# A nanobody against a DUF2325 domain

A lysine projects from a helix of the target, a bacterial DUF2325 domain-containing protein, and pairs with two aspartates of our starting nanobody. All structures and binding effects here are computed rather than measured.

Target: MSVVIVGGNDRMAGRYKDICSSYKCKSKVFTQMPADFENKIGKPDLVIVFTGTCSHKMLGGVKKHTEKSGTPVRHLHSSSASALKNLLSEYRS

Starting nanobody: QVQLQESGGGLVQAGGSLRLSCAASGSFAGSESLDWDRQAPGKQRELVATIYLDGSTSYADSVKGRFTISRDNAKNTVYLQMNSLKPEDTAVYYCNAQVVRGRFKVRNYWGQGTQVTVSS

The predicted pose of the binder on its target:
């Protein structure tokens, strides 16, 4: 499963990738808005937005991209490791 | 299925206020966020405000401090209170719900829109 994470704390980016790996997920993490953000989201199986740390511009970019692609978006207020683990556990087979 | 209907638009003078309502029929189950978007003639649709299940909100910079999004879960209704309106706020305003219907299925539900016109 491929996952894109949007938002969160910059210092946690590596931790988010490690957590995704432990759930057998490939991940991209965007804690800040890069150039060409919508194209860089690609076609993941899931987008996870940390709403407490996501800028409104990033949120709008995610919305535009996923409306076109149909990619599911999940929103978490907390950007903690526990919140991410709990969400990813919903996708374990 | 979810059906959304906006109301409360109209013509108002600059500096005035309007309150938009978006009533939902059907279930909001699976909705993680409720949005207000707007589209002015000849421009791209813009995300104006979002409210999440936990009550947290996000706003476009152009409306911060003037607009307030809120929801009444008992009435399945989301509101946009618009104060200190400016001519640049003139647009059709749309209510939108993104609903997850399966592990990998997302459905977008849009209202028909309500016109807001702010005269100088």
């Amino acid at each position: 499963m491929s996952v894109v994470i949007v938002g969160g704390n910059d210092r946690m980016a590596g931790r988010y990738k490690d957590i995704c790996s432990s759930y057998k997920c490939k991940s991209k993490v965007f804690t800040q808005m890069p150039a060409d953000f919508e194209n860089k989201i690609g076609k993941p199986d899931l987008v996870i937005v940390f709403t407490g740390t996501c800028s409104h511009k990033m949120l709008g970019g995610v919305k535009k991209h996923t409306e076109k692609s149909g990619t599911p978006v999940r929103h978490l207020h907390s950007s903690s490791a526990s919140a991410l683990k709990n969400l990813l556990s919903e996708y374990r087979s | 299925q979810v059906q959304l209907q906006e109301s409360g638009g109209g013509l108002v003078q600059a500096g005035g206020s309007l309150r938009l309502s978006c009533a939902a029929s059907g279930s909001f189950a699976g909705s993680e966020s409720l949005d207000w978007d707007r589209q002015a003639p000849g421009k791209q649709r813009e995300l104006v405000a979002t409210i999440y299940l936990d009550g947290s909100t996000s706003y476009a910079d152009s409306v911060k401090g003037r607009f307030t999004i809120s929801r009444d879960n008992a009435k399945n209704t989301v509101y946009l209170q618009m104060n200190s309106l400016k001519p640049e706020d003139t647009a059709v305003y749309y209510c939108n719900a993104q609903v997850v219907r399966g592990r990998f299925k997302v459905r977008n539900y849009w209202g028909q829109g309500t016109q807001v016109t702010v005269s100088s």

Numbering is sequential along each chain, with no antibody scheme. That lysine is target Lys63, held by binder Asp35 and Asp37. Substitutions are always in the binder, and each variant is compared with the parent sequence, the best design so far.

## The helix face and its flanking loops

How does S33L+D35Q+S58Y compare with the parent sequence? Prediction: it probably underperforms badly. No reliable binding pose emerges. In CDR1, Ser33 only grazes target His75, but Asp35 supplies a salt bridge to target Lys63 that neutral glutamine cannot. In CDR2, tyrosine displaces a small hydrogen-bonding partner of target His56. Either loss could matter.

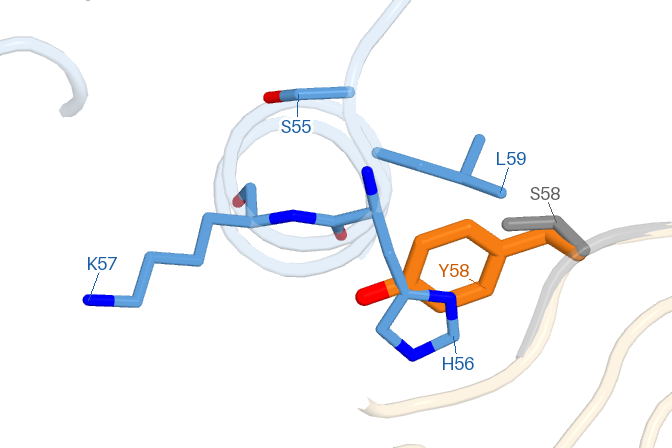
S58Y laid onto the parent's pose near target His56 and Leu59, with the old side chain gray, the new one orange and target residues blue. In every panel, a dashed line is a polar contact in that particular model; a bond that most other predictions lack is treated as absent in the text.

Would S56T+V106Q make binding worse or better? Prediction: neither. Thr56 in CDR2, like serine, merely brushes target His77. In CDR3, Gln106 keeps valine's packing on target Pro72 and adds hydrogen bonds to the backbone of target Gly70 and Val73, without evident benefit.

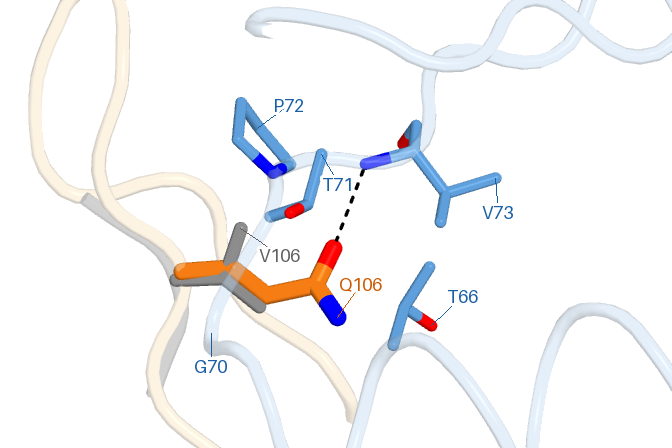
V106Q with target Gly70, Pro72 and Val73.

Would we regret ordering S33P+T50I+S58R? Prediction: probably, as binding gets much worse. The model cannot place this variant with confidence. Proline constrains CDR1, isoleucine enlarges the CDR2 residue resting on target Leu59, and arginine brings bulk and positive charge toward target His56. We cannot separate their effects.

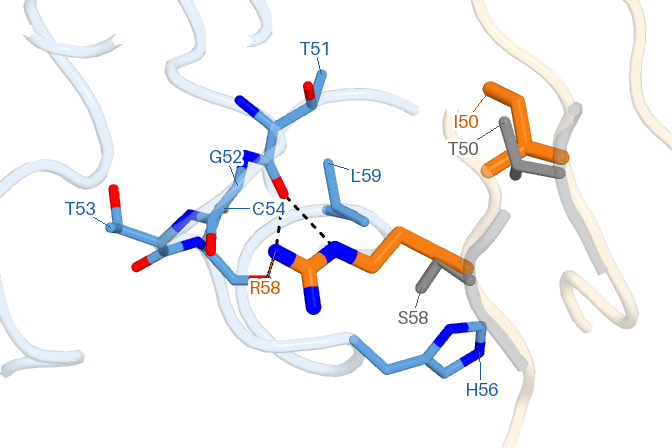
S58R and T50I with target Thr51, His56 and Leu59.

Is binding impaired by T50I+F104V? Prediction: yes, severely. Again the pose is uncertain. In the parent, CDR3's Phe104 lies against target Met1, Asp45, Pro72 and Tyr91. Valine may be too short to cover that patch, though T50I, which removes a hydroxyl beside target Leu59, is equally suspect.

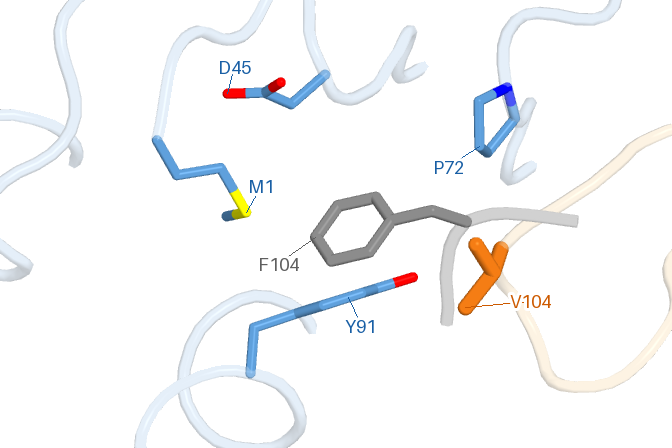
F104V with target Met1, Asp45, Pro72 and Tyr91.

Is there a binding penalty from S33G+S58T+N96G? Prediction: yes, a heavy one. No convincing complex appears. Glycine removes the CDR3 Asn96 side chain, a hydrogen-bonding partner of target Lys63, and two glycines may loosen the loops. Thr58 retains a hydroxyl for target His56 but adds a branch.

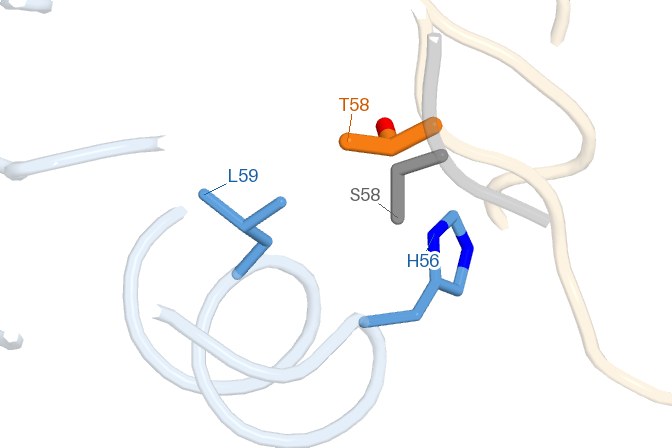
S58T with target His56 and Leu59.

Is E32Y+D35Y+Y59W a neutral change? Prediction: no, it is strongly detrimental. The variant has no dependable pose. In the parent, CDR1's Glu32 pairs with target Arg74 and hydrogen-bonds to target His75. Losing this carboxylate and Asp35's plausibly hurts against basic partners. CDR2's Tyr59 binds target His56 through its backbone, so tryptophan's role is unclear.

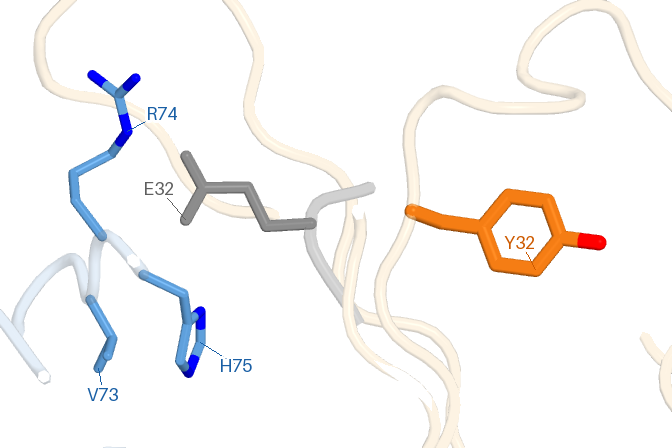
E32Y laid onto the parent's pose near target Arg74 and His75.

## The patch around target Leu59 and His75

How does Y52F+S58D measure up? Prediction: it probably falls far short of the parent sequence. Its placement is unresolved. Phenylalanine keeps the CDR2 ring that covers target Thr51, Leu59 and His75, and aspartate could still hydrogen-bond to target His56, so the contacts offer no explanation.

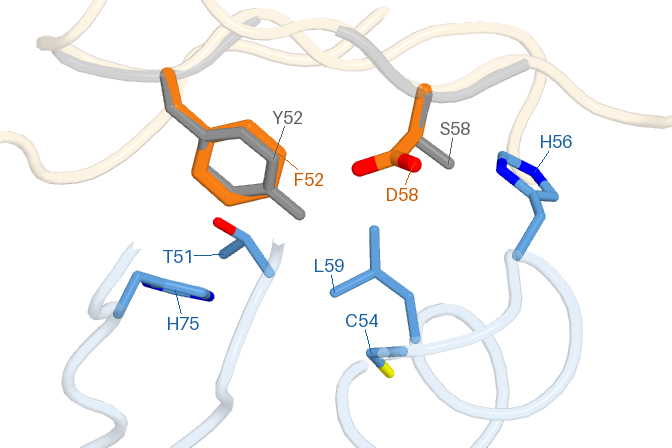
Y52F and S58D laid onto the parent's pose near target Thr51, His56, Leu59 and His75.

Would Y52R+V106W weaken or strengthen binding? Prediction: it stays about the same. Arg52 still lies against target Thr51 and His75 but leaves Leu59, while Trp106 spreads from target Pro72 onto Val73. Binder Glu32 loses a hydrogen bond, and binder Leu47 reaches target Gly60. Gains and losses may cancel.

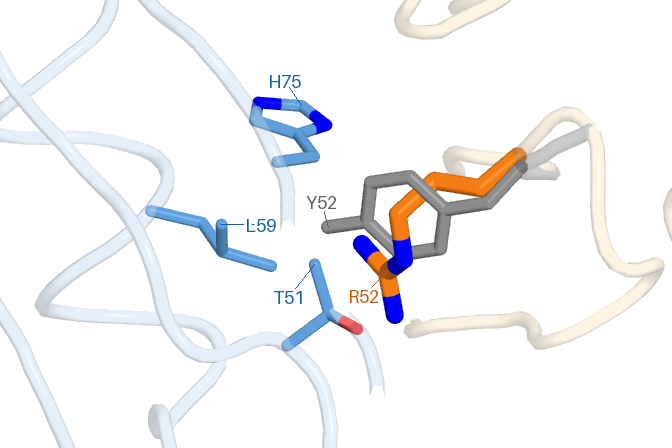
Y52R with target Thr51, Leu59 and His75.

Is Y52F+L53H an order we would regret? Prediction: no, it improves binding. Phe52 keeps all of tyrosine's packing partners, suggesting the hydroxyl is dispensable. CDR2 position 53 makes no lasting contact either way, and binder Asp54 eases off target His77. These contacts do not account for the gain. Both substitutions enter the parent sequence.

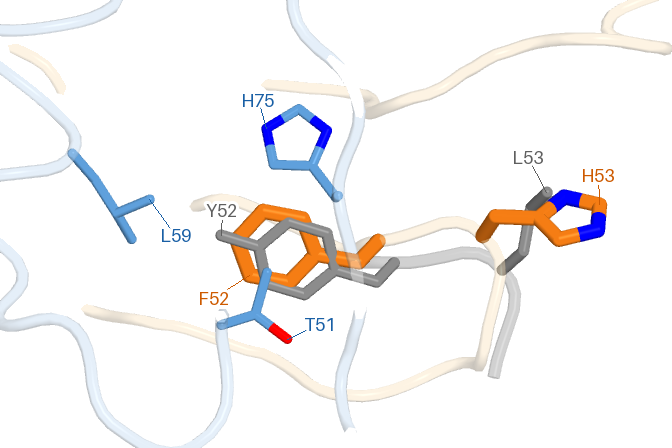
Y52F and L53H with target Thr51, Leu59 and His75.

## The Pro72 loop and the neighboring histidines

Does F104L+N108Y impair binding? Prediction: no, it is preserved. Leu104 holds on to target Pro72 and Tyr91, exchanging Met1 for Asp45, so a ring appears optional. CDR3 position 108, previously without a steady partner, now hydrogen-bonds to target Thr66 and leans on Glu67. The parent sequence stays.

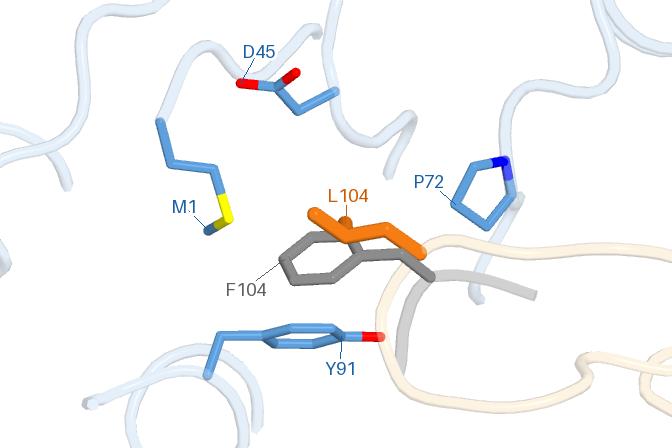
F104L with target Met1, Asp45, Pro72 and Tyr91.

Does E32Q+S58Y carry a penalty? Prediction: yes, a large one. No trustworthy pose is found. Glutamine keeps Glu32's shape but cannot form its salt bridge with target Arg74, while tyrosine may crowd target His56. Either could be responsible.

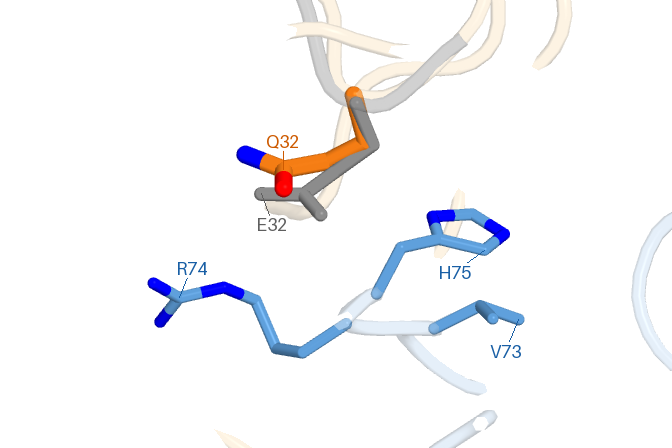
E32Q laid onto the parent's pose near target Arg74 and His75.

Is V100M+V106E neutral for binding? Prediction: yes, roughly. In CDR3, Met100 reaches target Pro72, which valine did not steadily touch. Glu106 keeps its Pro72 packing and hydrogen-bonds to the backbone of target Val73. Perhaps offsetting this, binder Arg103 loses its bond to the backbone of target Tyr91.

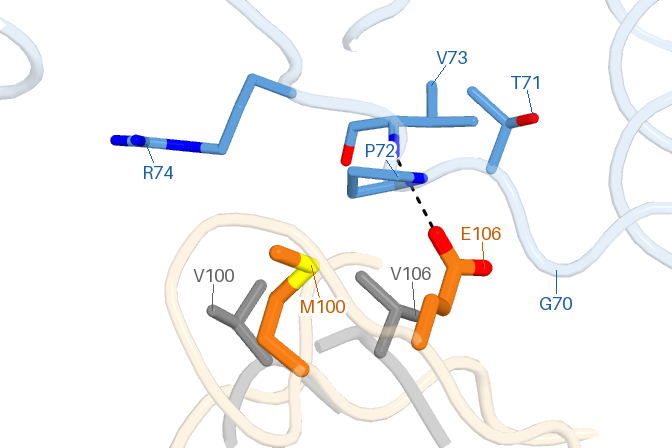
V106E and V100M with target Pro72, Val73 and Arg74.

How does F52K+D54Q+Y59E fare against the parent sequence? Prediction: probably far worse. The model settles on no clear pose. Lysine replaces the ring over target Leu59, Gln54 alters a marginal contact with target His77, and Glu59 adds charge near target His56. Arginine was tolerated at 52, so positive charge alone is a doubtful explanation.

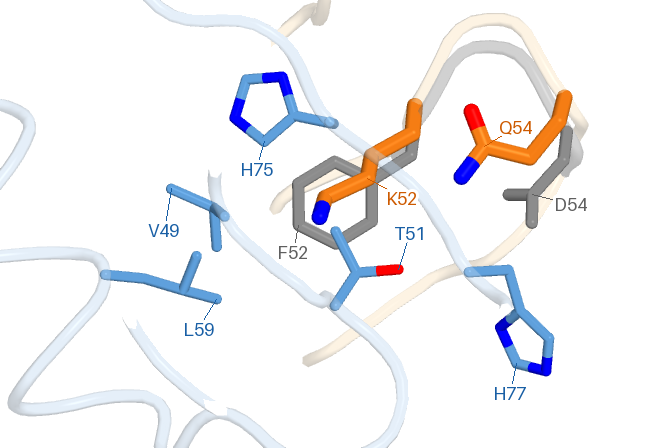
F52K and D54Q laid onto the parent's pose near target Leu59, His75 and His77.

Would S58D+V106Q make binding worse or better? Prediction: better. Asp58 keeps serine's hydrogen bond to target His56, a natural partner for a carboxylate, and also presses against His56 and Leu59. Gln106 adds a bond to the backbone of target Val73. Each appeared earlier without a gain, so context seems important. Both are carried forward.

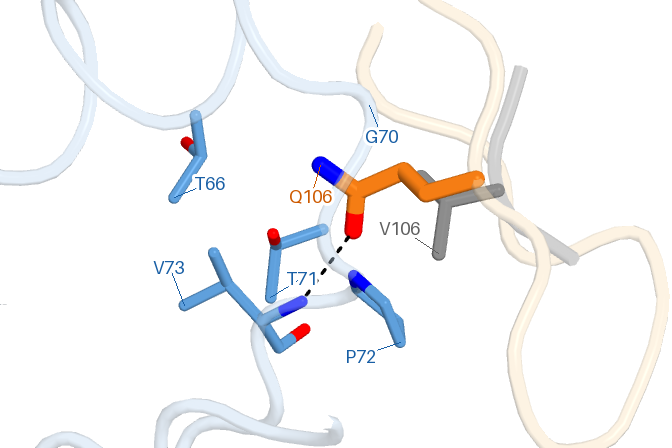
V106Q with target Gly70, Pro72 and Val73.

Would we regret ordering S33T+V100L+K105R? Prediction: no, binding improves. Thr33 now rests on target His75 and Leu100 on target Pro72 and Arg74, while CDR3's Arg105 remains peripheral. Binder Gln106 also settles against target Gly70 and Thr71. Closer packing apparently outweighs losses that include binder Glu32's salt bridge. All three join the parent sequence.

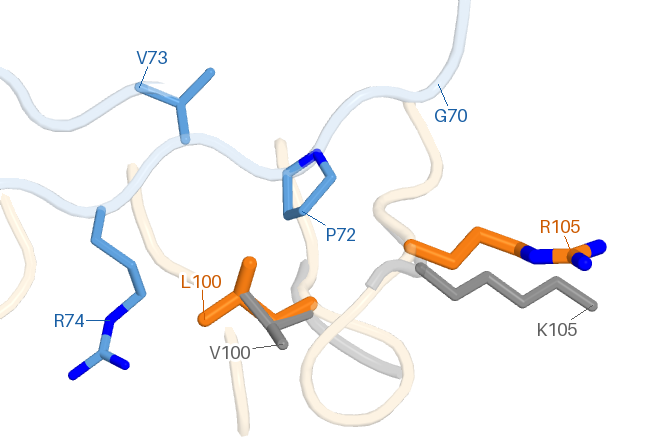
V100L and K105R with target Gly70, Pro72 and Arg74.

Is binding impaired by F28I+S56T+R101L? Prediction: not at all, it is enhanced. Thr56, with its extra methyl, now packs against target His77, and binder Gln98 gains a bond to the backbone of target Val73. Positions 28 in CDR1 and 101 in CDR3 have no steady contacts but may shape the loops. S56T brought no gain in its earlier pairing, so credit is uncertain. We keep all three.

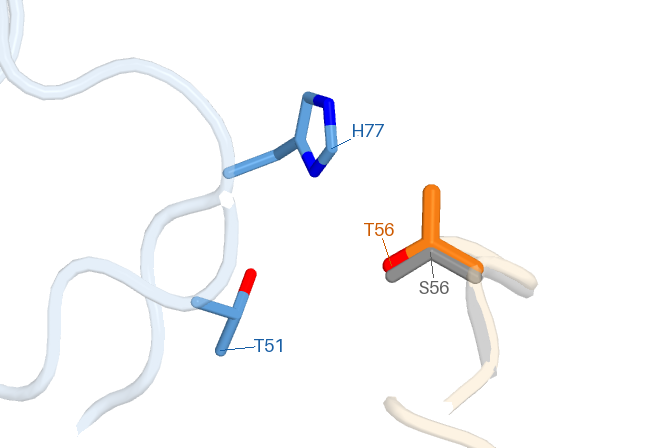
S56T with target Thr51 and His77.

Is there a penalty from E32K+F52H+D58Y? Prediction: yes, a steep one. Lys32 lets go of target His75, perhaps repelled by nearby Arg74. His52 preserves phenylalanine's contacts, but Tyr58 leaves target His56 for Thr51, Cys54 and Ser55. Several CDR3 contacts also disappear, and the parent sequence stands.

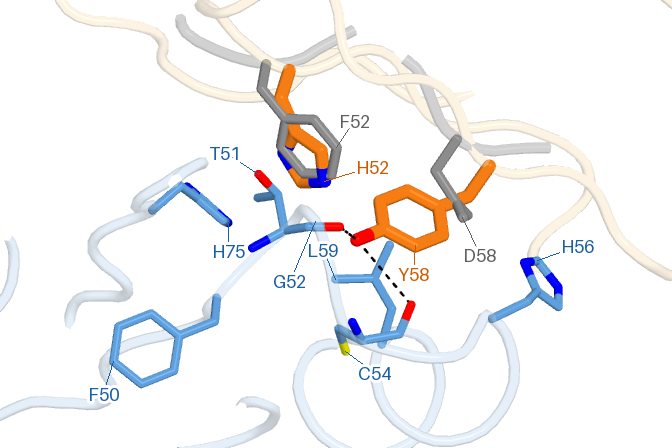
D58Y and F52H with target Thr51, Cys54, His56, Leu59 and His75.

## What this target wants from a binder

The best design is the parent sequence as it stands after F28I+S56T+R101L. It is predicted to bind far better than the start, with a confidently modelled interface.

Final nanobody: QVQLQESGGGLVQAGGSLRLSCAASGSIAGSETLDWDRQAPGKQRELVATIFHDGTTDYADSVKGRFTISRDNAKNTVYLQMNSLKPEDTAVYYCNAQVLLGRFRQRNYWGQGTQVTVSS

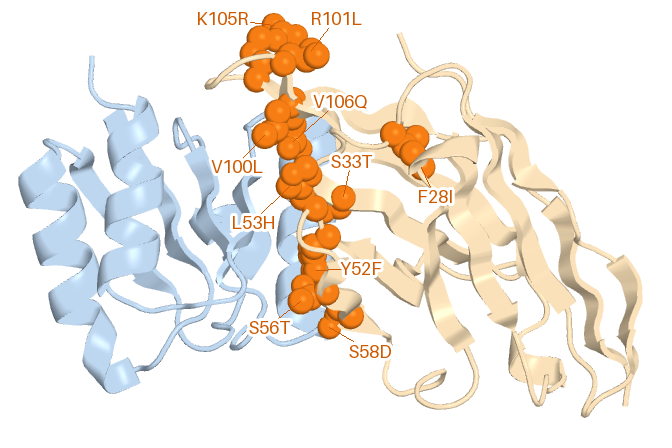
The final complex, target pale blue and binder pale orange, with side chains that differ from the start as orange spheres.

The predictions favor acidic binder residues facing the target's lysine and histidines: Asp35 and Asp37 at Lys63, Glu32 at His75, and Asp58 at His56. The unchanged framework also contributes, with binder Arg45 pairing with target Glu67, Leu47 lying on His56 and Leu59, and Trp110 on Lys63.

They also favor close packing, with binder Phe52 over target Thr51, Leu59 and His75, threonines at 33 and 56 against the target's strand-side histidines, Leu100 on target Pro72, and a sizeable hydrophobic residue at 104 against target Tyr91. Binder Gln98 and Gln106 supply hydrogen bonds to the target backbone around Val73.

They argue against removing the acids at binder positions 32 and 35, placing tyrosine or arginine at 58, or putting isoleucine at 50. Every such variant is predicted to be far worse, but each carries other substitutions, so these warnings remain inferences.